Side chains at the interface of a minibinder and a fungal protein

The target is a linalool dehydratase/isomerase domain-containing protein from the fungal group Dikarya, and the sequence used here may be just one domain of it.

Target sequence: MSRRTTAYERPDRPFSLGTCVLYGCGAGLLGVTAMTVGEKIEQFFTSRPNSYVPAHTLERLLSFPTRPDEERFELNMAMHYGQGAVAGIIRAMMSANGMRGPFADFMFISVRLLIDQSLENWTQVGAPPWSWPVNEQVIDILHKGVYAFVTGYFTDKWLQ

Starting binder: GAALRALRRWFYYAVRDGLDELEEALRDLVEAVQRMVDAAREGGDEELAELLRRARELVEEAVDEEMARMDEIFRLMMRALPEEFAPQ

In silico complex, binder last:
Amino acid sequence: MSRRTTAYERPDRPFSLGTCVLYGCGAGLLGVTAMTVGEKIEQFFTSRPNSYVPAHTLERLLSFPTRPDEERFELNMAMHYGQGAVAGIIRAMMSANGMRGPFADFMFISVRLLIDQSLENWTQVGAPPWSWPVNEQVIDILHKGVYAFVTGYFTDKWLQ
Amino acid sequence: GAALRALRRWFYYAVRDGLDELEEALRDLVEAVQRMVDAAREGGDEELAELLRRARELVEEAVDEEMARMDEIFRLMMRALPEEFAPQ
């Protein structure tokens, strides 16, 4: 009698780098989704405008022409989700090497912040974070916290 | 080969199941905001209750919008994955 299931099948021997890339990207996308909802909630209370820094960063990384912000929505969303997906690869590598749990998620906040700052500094798009008003620094850390804990939940779940 | 196809299947079902789990958690958040609305009304703070009611509507709309966006992103990723993992 054969089994017919659509349940998950774990790979017999996952490829460690390829596994981290795929599961990290997947987890990072789920983390960005949670972060984006959190950003919309936060903006309801603060009336803070959307940032187009991600679109500007990608334009400079790829040497695209600079555009007005209203023409950048799709590029901004692509960089927003793409950056989160790629950063998730790092959290997957953390999980694969035994760094799991809430402390790993907390450390991943710092990793994500360093990645964002490095890209923004190399492209010279945004002001350095230490020059921001304190409320914006706190808001950014809170959003990256949502991202980091959701991403880490899934990488820990998938890469045990 | 076979290891890559197994990884692709695992990735597909794991991410789809994770997307469902995330949506459930986000819908639970919407319900939590509704409980805050109810609590504010029971406490007699109608200004807070109305603010929270508006927040509930915005959160629910944000969840609807982001889940639809993620469904589209996932669909596009799955079309790209067969090309990346298909041997020639």
């Amino acid at each position: 009698m054969s089994r017919r299931t659509t349940a998950y099948e774990r790979p017999d021997r996952p490829f460690s780098l390829g596994t981290c890339v795929l599961y990290g990207c997947g987890a990072g996308l789920l983390g960005v989704t949670a972060m984006t909802v959190g950003e919309k909630i936060e903006q309801f209370f603060t009336s803070r405008p959307n940032s187009y820094v991600p679109a500007h960063t990608l334009e400079r990384l790829l040497s695209f022409p600079t555009r007005p912000d209203e023409e950048r929505f799709e590029l901004n969303m692509a960089m927003h989700y793409g950056q989160g997906a790629v950063a998730g690869i790092i959290r997957a590598m953390m999980s694969a090497n035994g760094m799991r749990g809430p402390f790993a998620d907390f450390m991943f906040i710092s990793v994500r912040l360093l990645i964002d700052q490095s890209l923004e500094n190399w492209t010279q798009v945004g002001a350095p974070p230490w020059s921001w008003p304190v409320n914006e620094q706190v808001i950014d850390i809170l959003h990256k916290g949502v991202y980091a804990f959701v991403t880490g939940y899934f990488t820990d779940k998938w890469l045990q | 080969g076979a290891a890559l196809r197994a990884l692709r299947r695992w990735f597909y079902y794991a991410v789809r199941d994770g997307l469902d789990e995330l949506e459930e958690a986000l819908r639970d958040l919407v319900e939590a905001v509704q409980r805050m609305v109810d609590a504010a009304r029971e406490g007699g703070d109608e200004e807070l209750a109305e603010l929270l009611r508006r927040a509930r509507e915005l959160v629910e709309e944000a969840v609807d919008e982001e889940m639809a966006r993620m469904d589209e992103i996932f669909r596009l990723m799955m079309r790209a994955l067969p090309e990346e993992f298909a041997p020639q």

The site is mostly helical and hydrophobic. Target residues Leu22, Tyr23, Leu29, Leu30, Thr33, Val37, Ile41 and Phe44 form a long strip, joined by the rings of Tyr81, Tyr153 and Trp158 and the positive charges of Lys40 and Lys157. The binder, an 88-residue minibinder, lays two helices against this surface.

All structures and effects on binding described here are computed predictions, not measurements. Each mutant is made from the running best and compared with it, beginning with the starting binder.

L22S changes a leucine in the binder's first helix that rests against target Leu30 and Thr33. The modelled interface deteriorates sharply, and the mutant cannot be placed reliably on the target. Serine is small and polar, so it probably leaves this hydrophobic patch poorly covered.

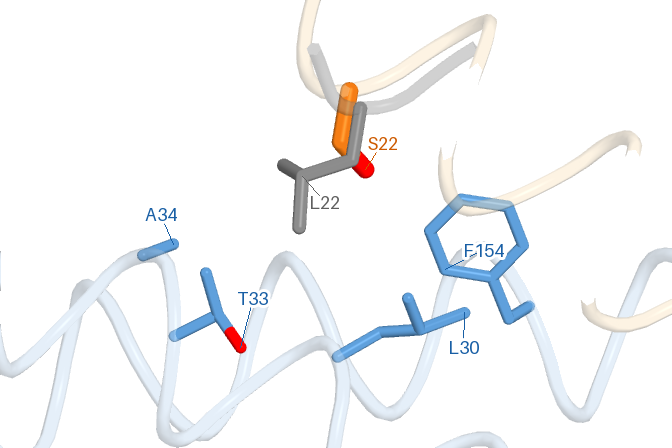
L22S near target Leu30, Thr33, Ala34 and Phe154, with the old side chain gray, the new one orange and target residues blue. These views use one predicted model apiece and draw its polar contacts as dashes; some don't hold up in repeat predictions, and the text doesn't count them.

M70E, in the second helix, replaces a methionine lying against target Leu29, Thr33 and Tyr81. This change is expected to hurt. No dependable arrangement of the complex emerges, but a likely cause is the cost of taking a charged group out of water and into a largely nonpolar site.

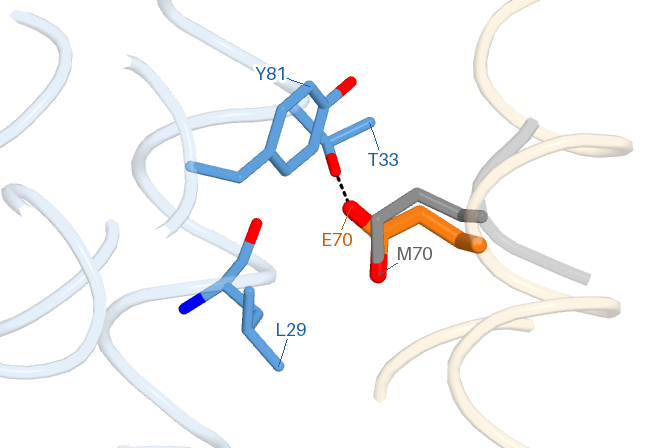
M70E with target Leu29, Thr33 and Tyr81.

Binder Glu66, one turn earlier, forms a salt bridge with target Lys40, hydrogen-bonds to Tyr81 and touches Thr36 and Val37. With E66N the modelled interface deteriorates, and the binder's placement becomes uncertain. Asparagine is shorter and neutral, so it cannot keep the salt bridge and may fall short of the tyrosine.

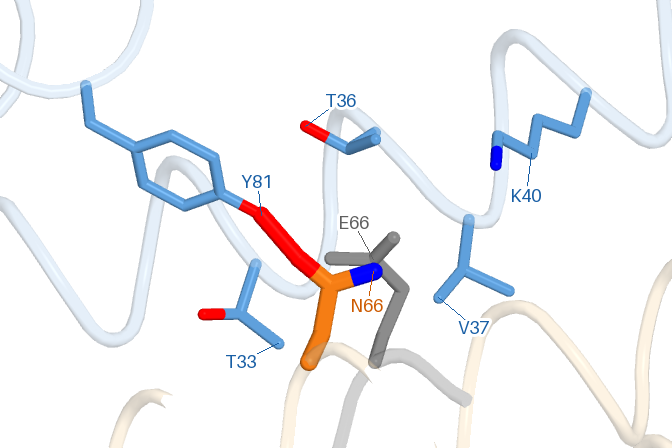
E66N among target Thr36, Val37, Lys40 and Tyr81.

G18P puts proline in the first helix, where glycine only grazes target Leu30 and Phe154. It is expected to hurt badly, and the prediction settles on no clear binding mode. Proline lacks the backbone NH that a helix uses for hydrogen bonding, so it plausibly distorts the helix that presents the neighbouring contact residues.

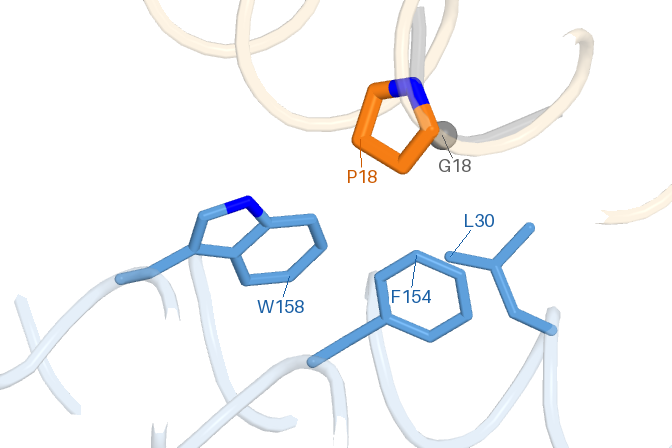
G18P beside target Leu30, Phe154 and Trp158.

I73K exchanges a second-helix isoleucine that leans on target Tyr81. The modelled interface gets worse, with a complex too uncertain to show where the lysine goes. A compact hydrophobic side chain presumably covers the aromatic ring better than a flexible, charged one.

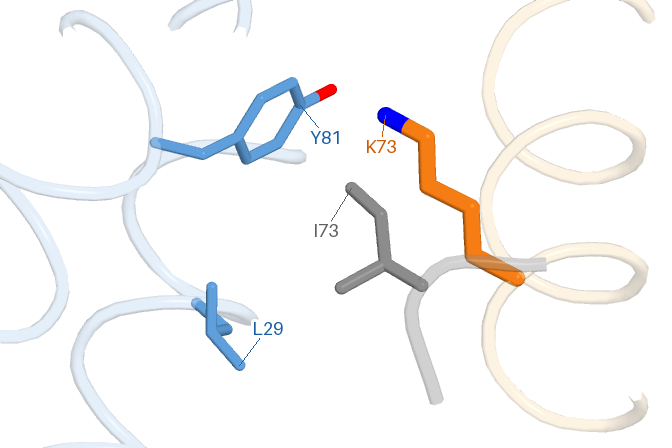
I73K with target Leu29 and Tyr81.

L29G removes the side chain of binder Leu29, in the first helix, which just brushes target Ile41. Predicted binding is about the same. Glycine makes no consistent contact with the target, which suggests that the leucine adds little there. The starting binder remains the running best.

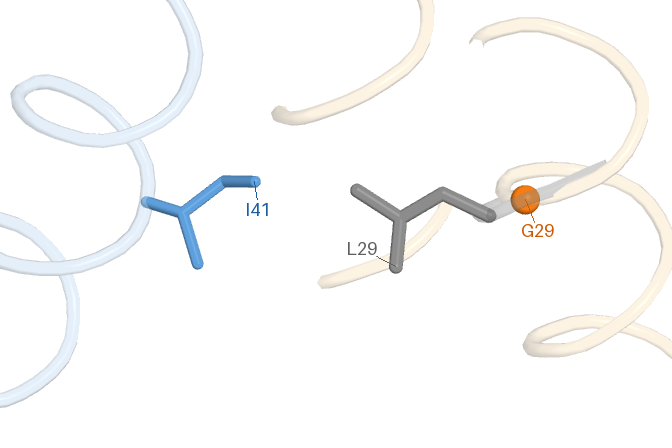
L29G near target Ile41.

L51N places a polar side chain in the second helix, where leucine touches target Phe44. The modelled interface is essentially unchanged, and the change is not kept. Asparagine has no lasting hold on the target, so this particular contact with the ring appears dispensable.

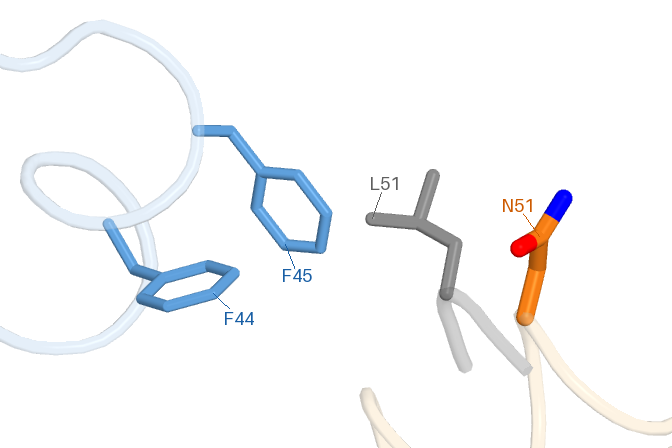
L51N beside target Phe44 and Phe45.

L58V shortens another second-helix leucine that lies against target Phe44. This is expected to help greatly, and the mutant becomes the running best. Valine keeps the contact, while binder Arg54 now also meets target Phe44 and binder Ala62 reaches target Val37. The smaller side chain may let the helix settle closer, bringing its neighbours into play.

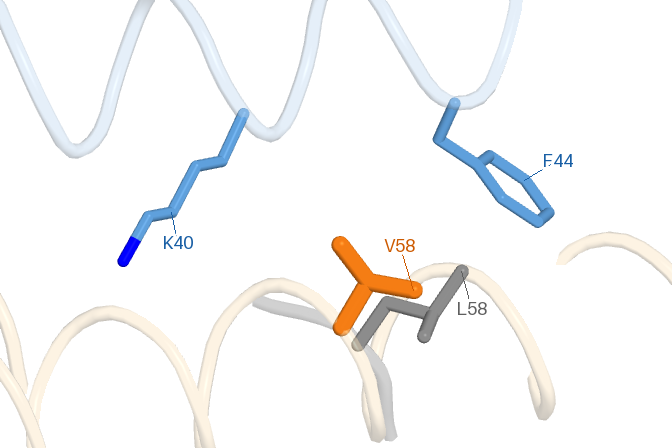
L58V with target Lys40 and Phe44.

E21L, made with L58V in place, replaces a first-helix glutamate that touches and hydrogen-bonds to target Tyr153 and forms a salt bridge with Lys157. The modelled interface deteriorates. Leucine sits against target Tyr153 and Phe154, but this hydrophobic contact apparently does not repay the loss of the polar interactions.

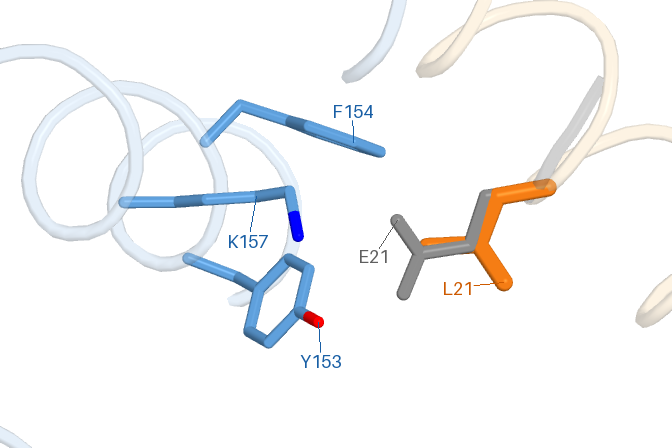
E21L among target Tyr153, Phe154 and Lys157.

L51F returns to binder Leu51 and its contact with target Phe44. The change is expected to hurt, even though the new ring touches both Phe44 and Phe45 of the target. The contacts alone do not explain this. Since asparagine is tolerated here, albeit before L58V, extra bulk may be the problem, perhaps by disturbing how the helix sits.

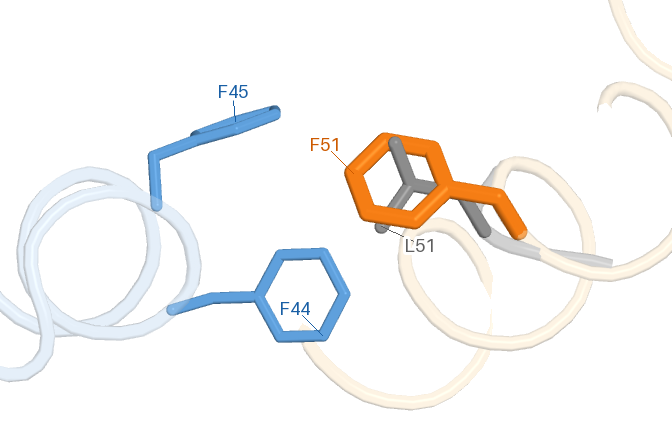
L51F beside target Phe44 and Phe45.

M70Y puts an aromatic ring where binder Met70 meets target Leu29, Thr33 and Tyr81. Here too the modelled interface deteriorates. Tyrosine hydrogen-bonds to the backbone of target Gly26 and touches Leu29 and Leu30, giving up Thr33 and Tyr81. Taken with M70E, this suggests a site suited to a flexible, nonpolar side chain that can follow its shape.

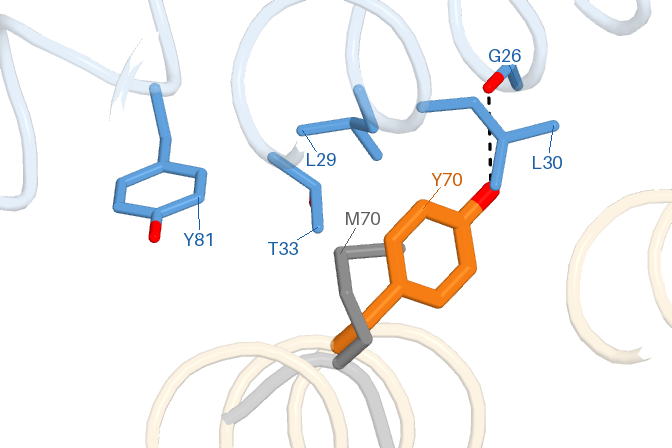
M70Y with target Gly26, Leu29, Leu30, Thr33 and Tyr81.

W10S replaces a first-helix tryptophan that, in the running best, lies against target Tyr8, Pro11 and Tyr23. The modelled interface improves, and W10S joins L58V in the running best. Serine hydrogen-bonds to target Tyr23 through both its backbone and its side chain, and binder Asp17 gains a salt bridge with target Lys157. Removing the large ring may allow the first helix to seat better, though this mutant cannot separate the loss of bulk from the new bonds.

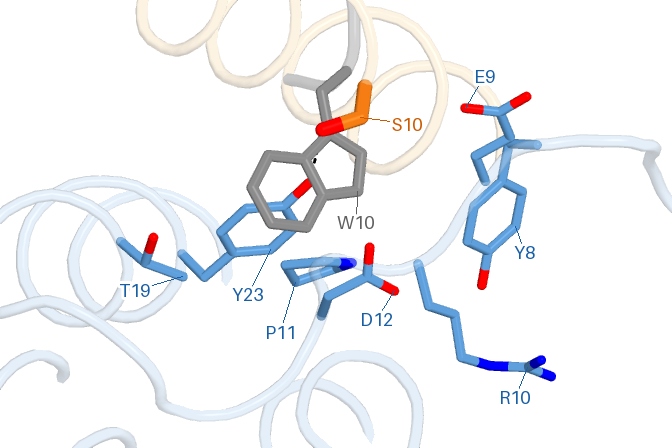
W10S near target Tyr8, Pro11, Thr19 and Tyr23.

R69M changes a second-helix arginine that touches target Met77 and Tyr81 and sits near the like charge of Lys40. It is expected to make little difference and is not carried forward. Methionine keeps only the contact with target Tyr81, while binder Tyr13 picks up target Tyr8. Relief of the repulsion may be offset by lost packing, or neither may matter much.

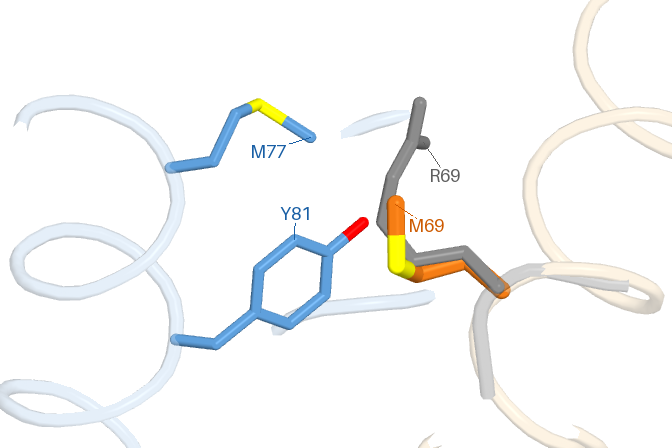
R69M with target Met77 and Tyr81.

L7I moves the branch point of a first-helix side chain that rests on target Thr19, Leu22 and Tyr23. The modelled interface holds about level, so the running best stays. Isoleucine only skims target Leu22 and Tyr23, and binder Ser10 loses a hydrogen bond to that tyrosine. Neither the close packing nor that bond seems essential.

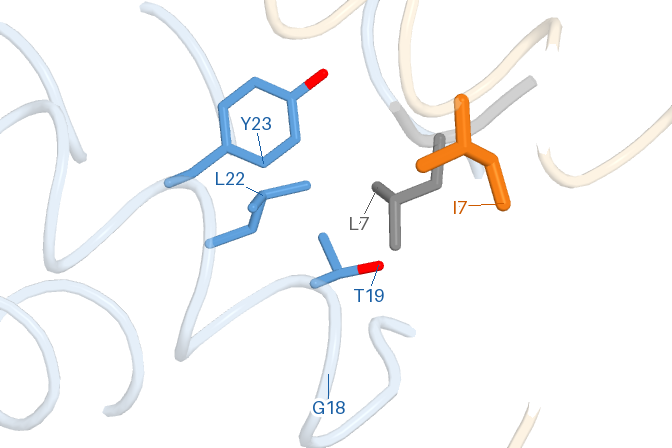
L7I beside target Thr19, Leu22 and Tyr23.

L7G takes the same leucine side chain away from target Thr19, Leu22 and Tyr23 altogether. Predicted binding again hardly moves, and the leucine is retained. Glycine makes no persistent contact, binder Ser10 loses a hydrogen bond to target Tyr23, and binder Phe11 leaves target Gly26, while binder Tyr13 gains target Tyr8. Both changes at position 7 suggest that this end of the helix can rearrange at little cost.

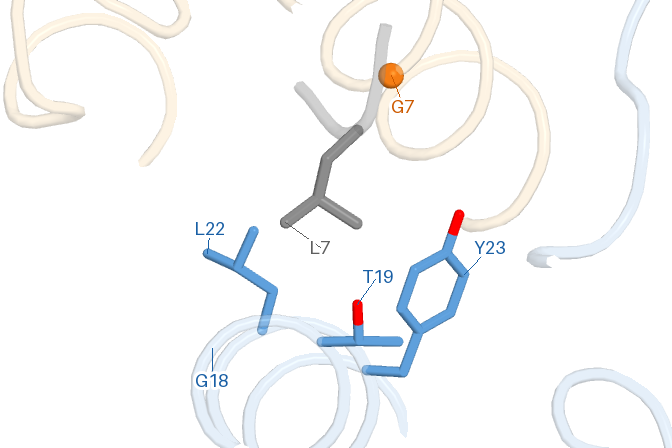
L7G near target Gly18, Thr19, Leu22 and Tyr23.

The best design overall carries W10S and L58V. Its interface is modelled with confidence and is predicted to be far better than that of the starting binder.

Final binder: GAALRALRRSFYYAVRDGLDELEEALRDLVEAVQRMVDAAREGGDEELAELLRRAREVVEEAVDEEMARMDEIFRLMMRALPEEFAPQ

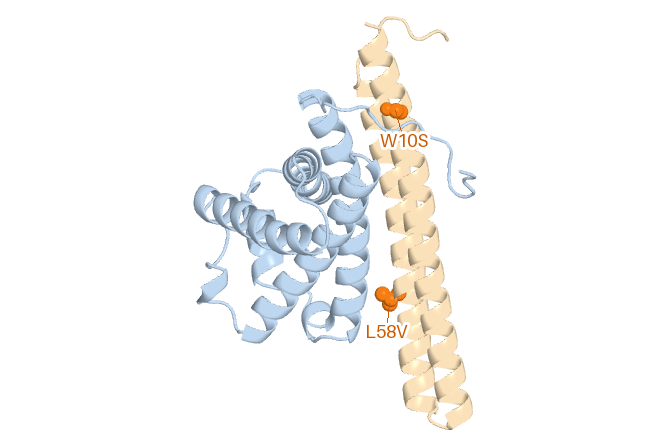
The whole final complex, with the target pale blue, the binder pale orange and the changed binder side chains, Ser10 and Val58, as orange spheres.

Against this target, the predictions favor a hydrophobic centre: binder Leu22 on target Leu30 and Thr33, and binder Met70 and Ile73 on target Leu29 and Tyr81. They also favor long acidic side chains that pair with a lysine and a tyrosine at once, as binder Glu21 does with target Lys157 and Tyr153, and binder Glu66 with target Lys40 and Tyr81. Smaller side chains are preferred in two places, valine at binder position 58 against target Phe44 and serine at binder position 10 beside target Tyr23. Binder positions 7, 29 and 69 tolerate the changes tried.

On the binder, the predictions argue against proline at position 18, a small polar residue at 22, glutamate at 70 or lysine at 73, loss of the acid at 21 or 66, and aromatic bulk at 51 or 70. They favor side chains that fit the space available, since reaching more target residues does not by itself improve the modelled interface.